# A Nanobody on the p25 Subunit of Ribonuclease P, Read Mutation by Mutation

The surface in question belongs to ribonuclease P subunit p25 from Anthozoa, and the chain used here may be a single domain of it. Ribonuclease P is best known for trimming the leading end of precursor transfer RNAs. The binder, a nanobody, covers a patch made from one face of a helix and the neighboring strands. The helix offers L57, N58 and I61. The strands offer N78, L80, Y82, R103, P106, I108 and I110. Much of this is greasy, with polar groups scattered through it.

Target sequence: MENYTRLNSRPVVEDPKEPWDIYVGNGSKVKAVISKALKILEESGEKVVLIGFGPTLNKTITCVEIIKRKKQDLHQNNKLFYKKMEDTWVPNQEGLDRLTVTRNVPAIKIVLSKTPLDENEPG

Starting binder sequence: QVQLQESGGGLVQAGGSLRLSCVASGRTSSDDLMVWFRQAPGKERKFVAAILLQLTAYAESVKGRFTISRDNAKNTVHLQMNSLKPEDTAVYYCHSFDLTTQPEYWGKGTQVTVSS

Predicted structure:
């Protein structure tokens, strides 16, 4: 892609967002993610779900491990899947068309719950 | 550049066990995502199990029967397969995804055949 610049990257299928979902992005701060998760668990929620993609998988796992050290007796369910992403590339010179390229990116969905999780749940 | 080599496949009777190994060499990190996939004849490649740091994840069809583990000293990932069924018959592939630069690597695969 030497004559192109990546304009954006987005999922081919958008998943619905829930109030207990915490998306961990490249710019997410570990302390902020942990604080939000603990607030959800302690004030309003029975569970929290952390969701990471590609480069943020390690950060997501790290956040989960810290949350579990701060709040005991949480149950955990992990789902690893690949999410199809669509990258739009724009040319660096006039007269060329945009390119759309798809790729599969590993993603993780980690459920932390105060109550035991169903063995038959995905993940 | 990473090279992956699977071993431990073979023929086994239903109810039996096999232990697969995947040895990684080249520029590797103990923090890489390591995944087992399998592909039955005429089917798409399907996720089996993954390990990243201390996290493990399994396909529903193998939970409770398969265990993924990592030996960082030997740069090796294992898949312990117990209570094998004919439906587990497939070529098993080791897969590595570098989370930083995002290239992926695949092994050549190892055949597992479970007879009834």
């Amino acid at each position: 892609m030497e004559n192109y610049t990546r304009l954006n990257s987005r999922p081919v299928v958008e998943d619905p967002k829930e109030p207990w979902d915490i998306y961990v992005g490249n710019g997410s701060k570990v302390k902020a993610v942990i604080s939000k998760a603990l607030k959800i668990l302690e004030e309003s929620g029975e569970k929290v779900v952390l969701i990471g993609f590609g480069p943020t998988l390690n950060k997501t796992i790290t956040c989960v491990e810290i949350i579990k050290r701060k709040k005991q007796d949480l149950h955990q369910n992990n789902k690893l899947f690949y999410k199809k992403m669509e990258d739009t590339w724009v040319p660096n010179q006039e007269g060329l068309d945009r390119l759309t390229v798809t790729r599969n990116v590993p993603a993780i969905k980690i459920v932390l719950s105060k109550t035991p999780l169903d063995e038959n749940e995905p993940g | 550049q990473v090279q992956l080599q699977e071993s431990g496949g073979g023929l086994v009777q239903a109810g039996g066990s096999l232990r697969l190994s995947c040895v990684a060499s080249g520029r590797t990190s103990s923090d890489d995502l390591m995944v087992w996939f399998r592909q039955a004849p005429g089917k798409e490649r399907k996720f089996v199990a993954a390990i990243l740091l201390q996290l493990t994840a399994y396909a529903e069809s193998v939970k409770g029967r398969f265990t993924i583990s990592r030996d960082n000293a030997k740069n090796t990932v294992h898949l312990q397969m117990n209570s094998l069924k004919p439906e587990d018959t497939a070529v098993y592939y080791c897969h590595s995804f570098d989370l930083t630069t995002q290239p992926e690597y695949w092994g050549k695969g190892t055949q597992v055949t479970v007879s009834s």

Residues are numbered sequentially along each chain. The starting binder reaches the target mostly through its three variable loops, CDR1, CDR2 and CDR3. Leucines at 33, 52, 55 and 99 supply much of the greasy contact, and F37 and F47 of the framework add more.

Structures and changes in binding alike are computed here, not measured. Each mutant is built on the incumbent, the best design so far, and replaces it only if it is predicted to bind better.

## 1. V to E at position 35

Adding V to E at position 35 to the binder should make binding weaker, by a plain margin, so the starting design remains the incumbent. Position 35 is in CDR1, where the binder's valine only grazes the target's Y82. The glutamate sits against Y82 and hydrogen-bonds to it. Meanwhile the binder's H95 loses its own hydrogen bond to Y82, and A57 loses its contact with the target's N78, though F97 now reaches Y82. A likely reading is that the new hydrogen bond replaces an old one and adds little, while a charge is brought into mostly greasy surroundings.

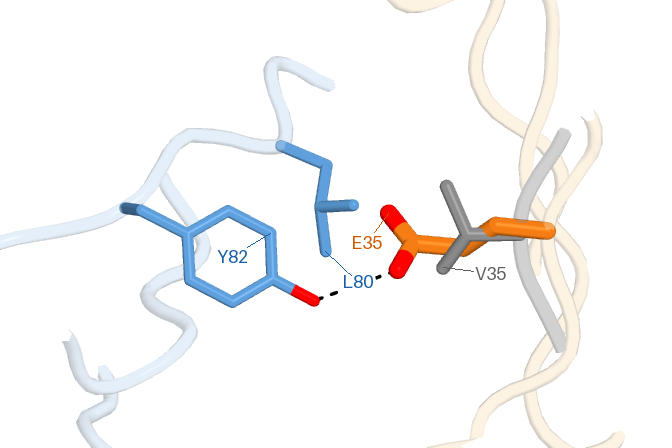
Close-up of V to E at position 35, with the old side chain in gray, the new one in orange, and the target's L80 and Y82 in blue. Each close-up shows one of several predicted models, with close polar atoms joined by dashes; the description keeps to bonds found in a majority of the models.

## 2. L to K at position 99

A note on L to K at position 99: it is predicted to weaken affinity for the target severely, and the incumbent stays. This CDR3 leucine rests against the target's L57, one greasy side chain on another. For the lysine, the model gives no placement reliable enough to read contacts from. The probable trouble is that a long, charged side chain is a poor replacement beside a greasy partner.

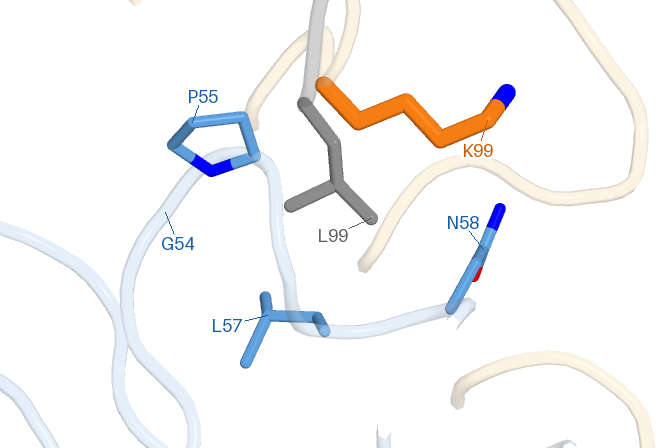
Close-up of L to K at position 99, with the target's G54, P55, L57 and N58.

## 3. F to Y at position 97 and Q to E at position 102

The binder bearing F to Y at position 97 and Q to E at position 102 is predicted to stick to the target better than the incumbent, and it takes over that role. Both positions are in CDR3. F97 lies on the target's P106; Y97 keeps that contact and adds G54. Q102 hydrogen-bonds to the target's R103, whereas E102 forms salt bridges with R6 and R103 and also touches P55. The binder's L99 gains a contact with N58. A negative charge facing two positive ones is an appealing explanation, but the mutations arrive together, so neither can claim the gain.

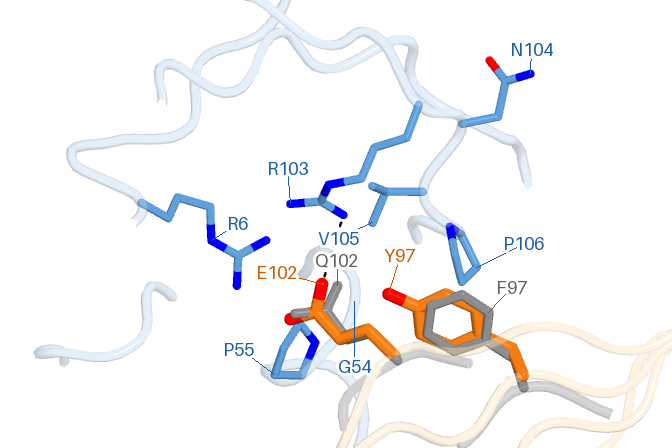
Close-up of F to Y at position 97 and Q to E at position 102, with the target's R6, G54, P55, R103, N104, V105 and P106.

## 4. L to Y at position 99

Here L to Y at position 99 is examined. Binding to the target is predicted to be greatly diminished by it, and the incumbent holds. In the current design, the binder's L99 lies against the target's L57 and N58. The tyrosine leaves L57, keeps N58 while adding a hydrogen bond to it, and picks up P55. On paper that is a fair exchange, so the contacts alone don't account for so large a loss. Tyrosine's bulk may simply be hard to accommodate here, which would also fit the poor showing of the long lysine.

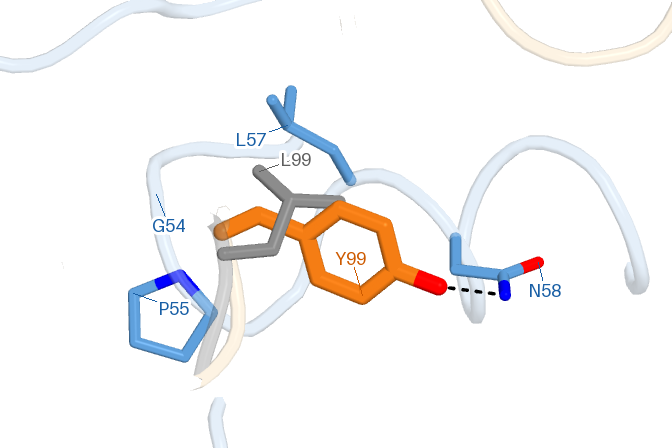
Close-up of L to Y at position 99, with the target's G54, P55, L57 and N58.

## 5. L to Y at position 55

As for L to Y at position 55, the binder is expected to end up binding far worse, and the incumbent is unchanged. This CDR2 leucine nestles among the target's I61, N78, I108 and I110. The tyrosine holds on to I61 and I110, gains a contact and a hydrogen bond with E65, and hydrogen-bonds to Q76. It gives up N78 and I108. The disturbance spreads, too: the binder's L33 loses the target's L80, and A57 loses N78. The new hydrogen bonds probably don't repay what is lost at this position and around it.

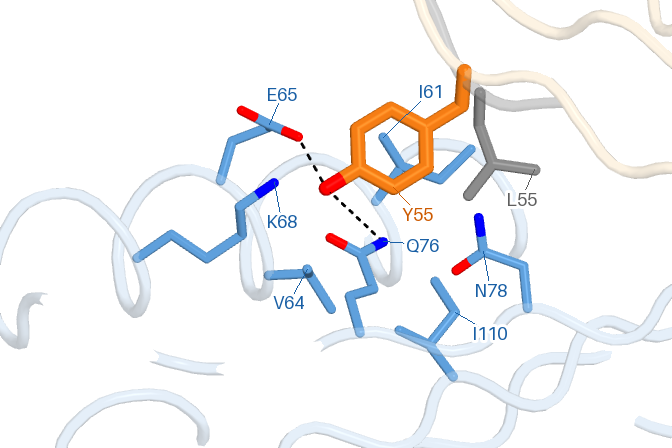
Close-up of L to Y at position 55, with the target's I61, V64, E65, K68, Q76, N78 and I110.

## 6. H to L at position 95 and Y to V at position 97

In the presence of H to L at position 95 and Y to V at position 97, binding to the target appears greatly diminished in the prediction. The incumbent carries on. Both residues belong to CDR3. H95 hydrogen-bonds to the target's Y82, and Y97 covers G54 and P106. The mutant's pose is too uncertain to show what the new side chains do. Leucine cannot make the histidine's side-chain hydrogen bond, and valine has less surface than tyrosine to lay over P106. Either loss could matter, and the pair can't be separated.

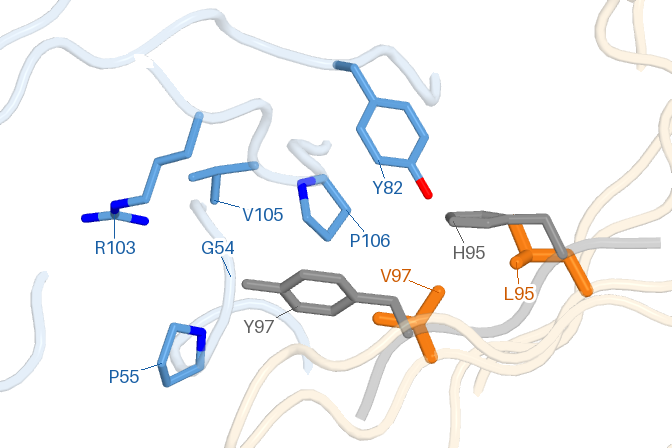
Close-up of H to L at position 95 and Y to V at position 97, with the target's G54, P55, Y82, R103, V105 and P106.

## 7. D to N at position 31

Adding D to N at position 31 to the binder should make binding no different, to within what the prediction can tell, so the incumbent is kept. D31 is in CDR1 and makes only a glancing contact with the target's N58. The asparagine, similar in size but uncharged, has no lasting contact at all. With so little at stake to begin with, there is probably little for the mutation to change.

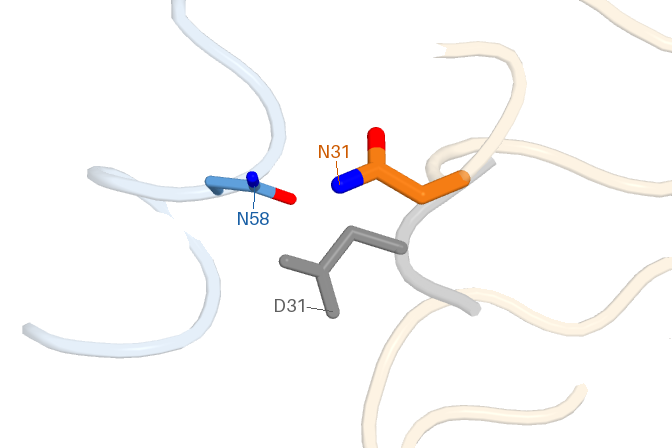
Close-up of D to N at position 31, with the target's N58.

## 8. L to I at position 33

A note on L to I at position 33: it is predicted to weaken affinity for the target, plainly though not drastically, and the incumbent remains. The binder's L33, in CDR1, touches the target's L80 and P106. Isoleucine is just as greasy, but it branches closer to the backbone, and it keeps P106 while losing L80. The binder's L99 gains a contact with G54, apparently without making up the difference. Here the shape of the side chain seems to count as well as its greasiness.

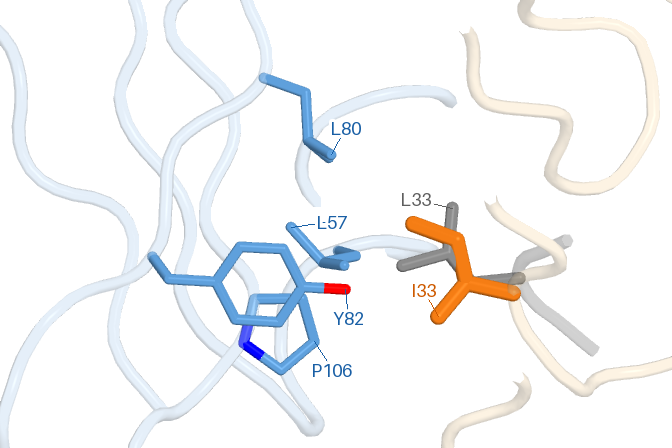
Close-up of L to I at position 33, with the target's L57, L80, Y82 and P106.

## 9. A to M at position 50

The binder bearing A to M at position 50 is predicted to stick to the target far worse than the incumbent, which stays in place. A50, at the CDR2 end of the interface, is a small residue resting on the target's L80. Methionine is also greasy but much longer, and the model cannot place it dependably. The simplest inference is one of size: a spot that suits alanine may have no room for a longer chain.

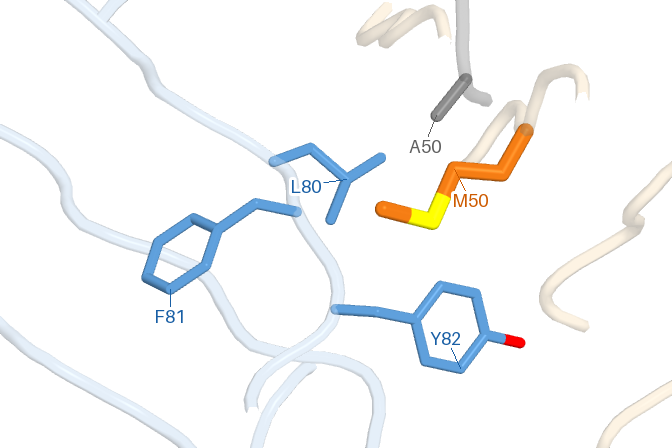
Close-up of A to M at position 50, with the target's L80, F81 and Y82.

## 10. Q to N at position 54

Here Q to N at position 54 is examined. Binding to the target is predicted to be essentially unaffected by it, and the incumbent is retained. The binder's Q54, in CDR2, lies against the target's E65. Asparagine carries the same polar group on a shorter arm and only just reaches E65. Since the weaker contact costs nothing noticeable, the original one was probably contributing little.

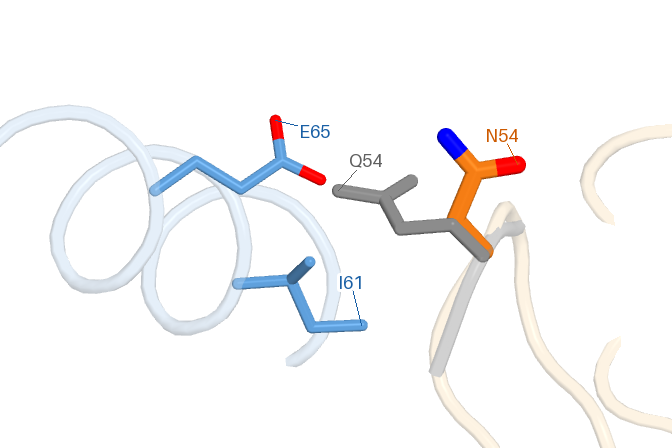
Close-up of Q to N at position 54, with the target's I61 and E65.

## 11. L to D at position 33 and T to I at position 56

As for L to D at position 33 and T to I at position 56, the binder is expected to end up binding far worse, and the incumbent survives. L33 covers the target's L80 and P106. T56, in CDR2, hydrogen-bonds to N78 through its backbone, not its side chain. No trustworthy pose emerges for the mutant, so its contacts stay unknown. A charged aspartate is a poor match for greasy L80 and P106, which makes it a natural suspect, but the two mutations are not tested apart.

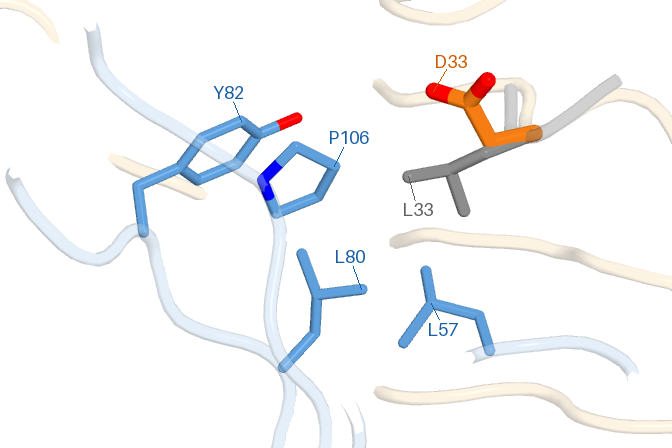
Close-up of L to D at position 33, laid onto the earlier design's pose, with the target's L57, L80, Y82 and P106.

## 12. L to R at position 53

In the presence of L to R at position 53, binding to the target appears enhanced in the prediction, and this mutant becomes the incumbent. The binder's L53, in CDR2, merely brushes the target's N58 and I61. The arginine does much more: it hydrogen-bonds to the side chains of N58 and T62 and to the backbone of N58, lies along I61, and forms a salt bridge with E65. The likely reason is charge and reach, since a long positive side chain can meet an acidic residue that leucine could not use.

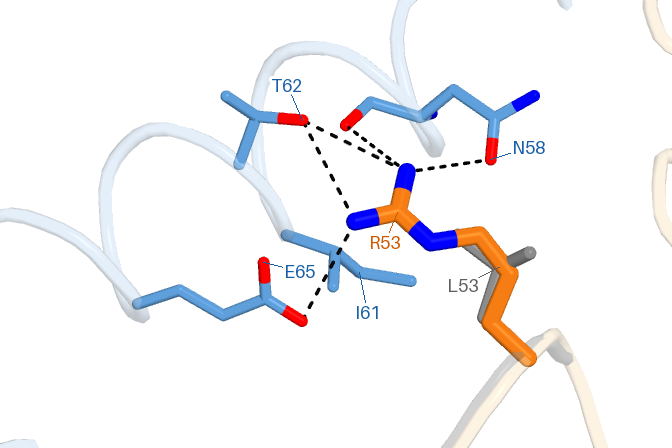
Close-up of L to R at position 53, with the target's N58, I61, T62 and E65.

## 13. L to M at position 52 and R to N at position 53

Adding L to M at position 52 and R to N at position 53 to the binder should make binding much weaker, and the incumbent stays. Both residues are in CDR2. M52 keeps the same partners on the target as L52, namely L57 and I61. N53 retains only a hydrogen bond to N58, so the contacts with I61 and T62 and the salt bridge with E65 disappear. Losing the arginine's charge and length probably hurts, though how much the methionine adds is not visible from this mutant alone.

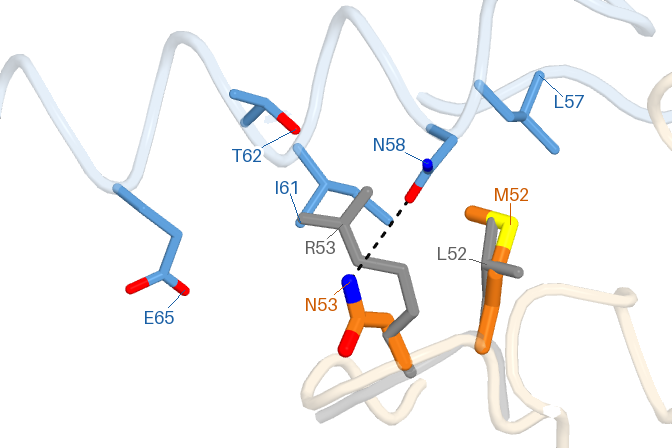
Close-up of L to M at position 52 and R to N at position 53, with the target's L57, N58, I61, T62 and E65.

## 14. R to N at position 53

A note on R to N at position 53, now by itself: it is predicted to weaken affinity for the target, by a plain margin, and the incumbent is untouched. Again the asparagine keeps one hydrogen bond to the target's N58 and loses the rest, while the binder's L52 gains a contact with N58. Asparagine is short and uncharged, so it cannot replace the salt bridge with E65. The loss is smaller than for the double mutant, which suggests that methionine at position 52 does harm of its own, even though its listed contacts look intact.

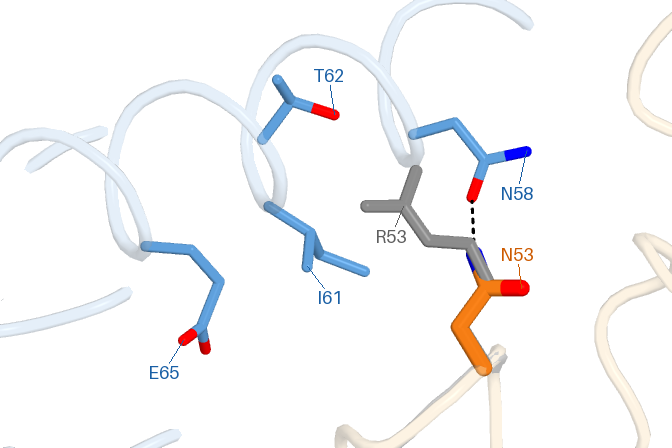
Close-up of R to N at position 53, with the target's N58, I61, T62 and E65.

## 15. Y to N at position 97 and E to K at position 104

The binder bearing Y to N at position 97 and E to K at position 104 is predicted to stick to the target far worse than the incumbent, which is kept. Y97 lies on the target's P106, while E104, also in CDR3, has no steady partner. N97 only skims Y82 and P106, and K104 only skims the target's N104. Elsewhere the binder's L55 loses I110, A57 loses N78, and E102 loses its salt bridge with R6. A new backbone hydrogen bond from D31 to N58 doesn't offset this. Losing the aromatic ring is a plausible cause, but the lysine may share the blame.

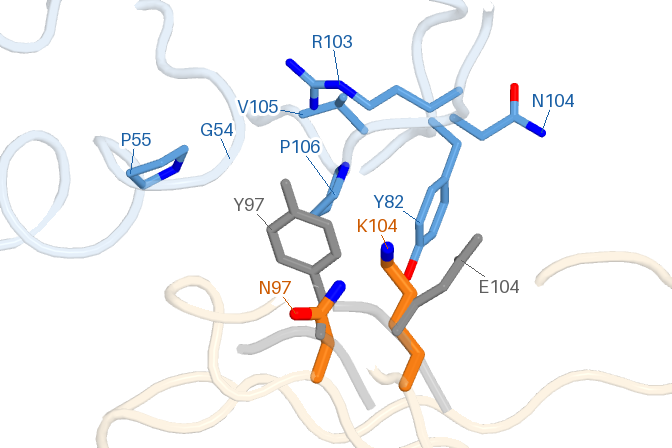
Close-up of Y to N at position 97 and E to K at position 104, with the target's G54, P55, Y82, R103, N104, V105 and P106.

## 16. L to Q at position 55

Here L to Q at position 55 is examined. Binding to the target is predicted to be about the same with it, so the incumbent continues. The glutamine still touches the target's I61 but gives up I108 and I110, and it gains hydrogen bonds to Q76 and N78. Polar contacts seem to stand in for greasy ones at roughly equal value. Unlike the tyrosine tried here, glutamine keeps hold of N78 and brings no listed losses at neighboring positions.

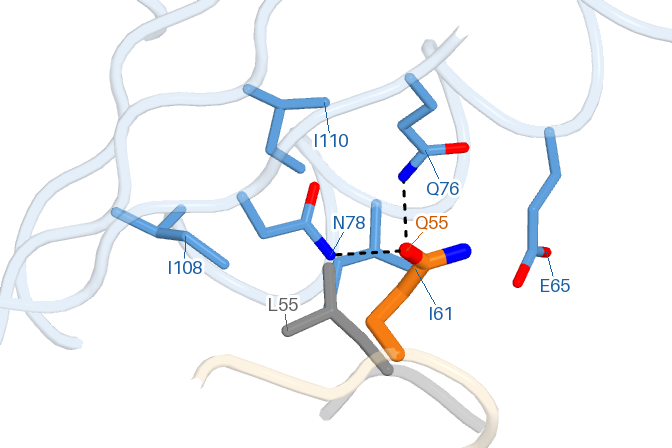
Close-up of L to Q at position 55, with the target's I61, E65, Q76, N78, I108 and I110.

## 17. L to D at position 33 and L to I at position 52

As for L to D at position 33 and L to I at position 52, the binder is expected to end up binding far worse, and the incumbent is retained. L33 sits on the target's L80 and P106, and L52 on L57 and I61. The mutant has no pose firm enough to interpret. Aspartate at 33 again puts a charge against a greasy surface and again accompanies a large loss, but once more it has company, so the evidence against it stays circumstantial.

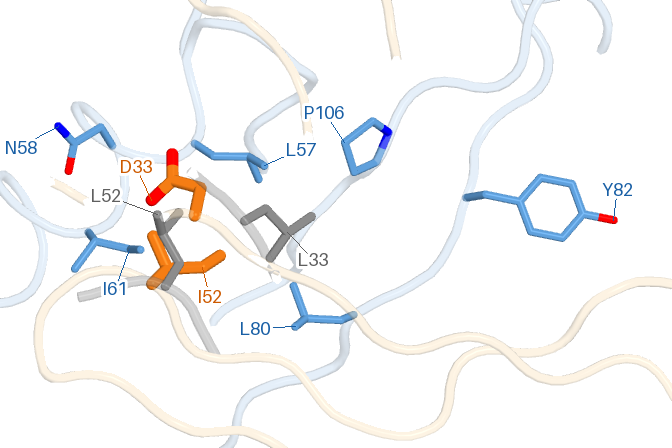
Close-up of L to D at position 33 and L to I at position 52, with the target's L57, N58, I61, L80, Y82 and P106.

## 18. L to F at position 55 and L to T at position 99

In the presence of L to F at position 55 and L to T at position 99, binding to the target appears enhanced in the prediction, and this mutant becomes the incumbent. F55 keeps every partner L55 had: I61, N78, I108 and I110. T99 still touches L57 and adds a hydrogen bond to N58. The binder's L52 also gains N58, and A57 gains K79. A broad greasy ring and a small side chain able to hydrogen-bond both look suited to their places, but the credit can't be divided between them.

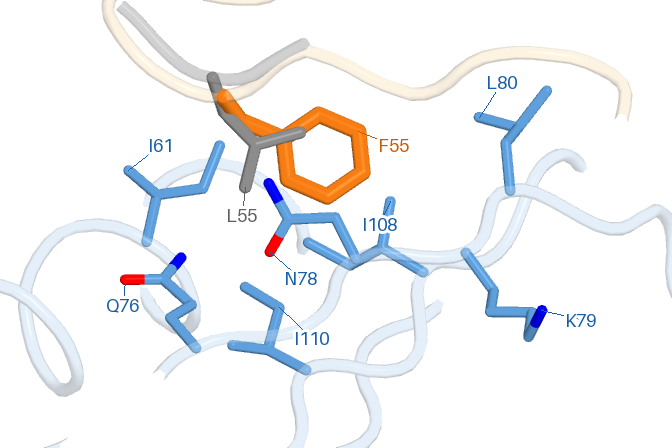
Close-up of L to F at position 55, with the target's I61, Q76, N78, K79, L80, I108 and I110.

## 19. T to S at position 99

Adding T to S at position 99 to the binder should make binding no different, as far as the prediction can resolve, so the incumbent is not replaced. Serine is threonine without its methyl group. It keeps the hydrogen bond to the target's N58 and loses the contact with L57. That contact therefore seems to be worth little when a small, polar residue occupies this position.

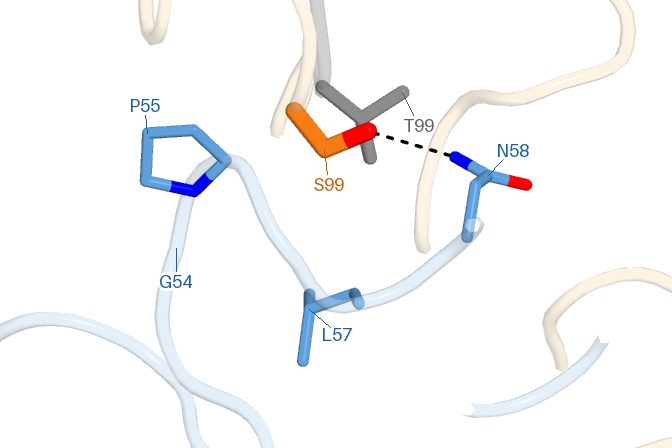
Close-up of T to S at position 99, with the target's G54, P55, L57 and N58.

## The best design

The overall best is the mutant that brought in F55 and T99. It also carries R53, Y97 and E102, and it is predicted to bind far better than the starting design.

Final binder sequence: QVQLQESGGGLVQAGGSLRLSCVASGRTSSDDLMVWFRQAPGKERKFVAAILRQFTAYAESVKGRFTISRDNAKNTVHLQMNSLKPEDTAVYYCHSYDTTTEPEYWGKGTQVTVSS

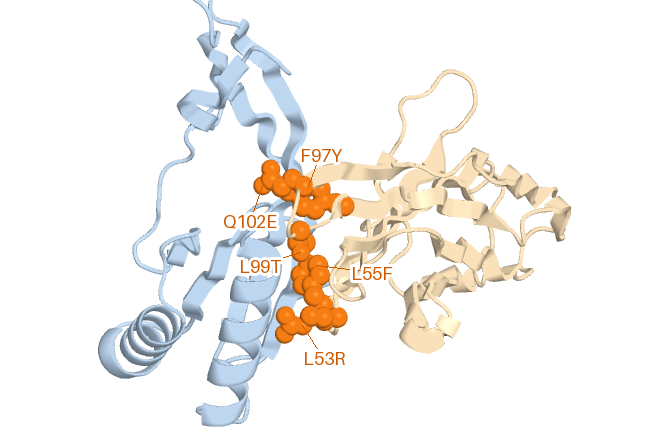
The whole final complex, with the target in pale blue, the binder in pale orange, and the side chains that differ from the start as orange spheres.

## What this target wants from a binder

The predictions favor a greasy core with charges placed at its edges. In the core, position 33 favors leucine against the target's L80 and P106; isoleucine is worse, and aspartate appears only in mutants that fail badly. Position 50 favors something as small as alanine. Position 52 favors leucine on L57 and I61, with indirect evidence against methionine.

Position 55, facing I61, N78, I108 and I110, accepts leucine or glutamine about equally. Phenylalanine belongs to an improved pair, while tyrosine is strongly disfavored, so an aromatic ring is not enough by itself.

Around the edges, position 53 gives the clearest lesson: a long, positive arginine that reaches the target's E65 is favored over both leucine and asparagine. At position 102, a negative side chain facing R103 looks promising, though it was tested only alongside Y97. Position 97 seems to want an aromatic residue over P106, since valine and asparagine both accompany large losses, each with a second mutation present.

Position 99 favors a small, polar residue that can hydrogen-bond to N58, with threonine and serine about equal; lysine and tyrosine are best avoided. Positions 31 and 54 tolerate the modest swaps tried and are poor places to look for large gains. Lastly, a new hydrogen bond is no guarantee of better binding: E35, Y55 and Y99 all gain one and are still predicted to bind worse.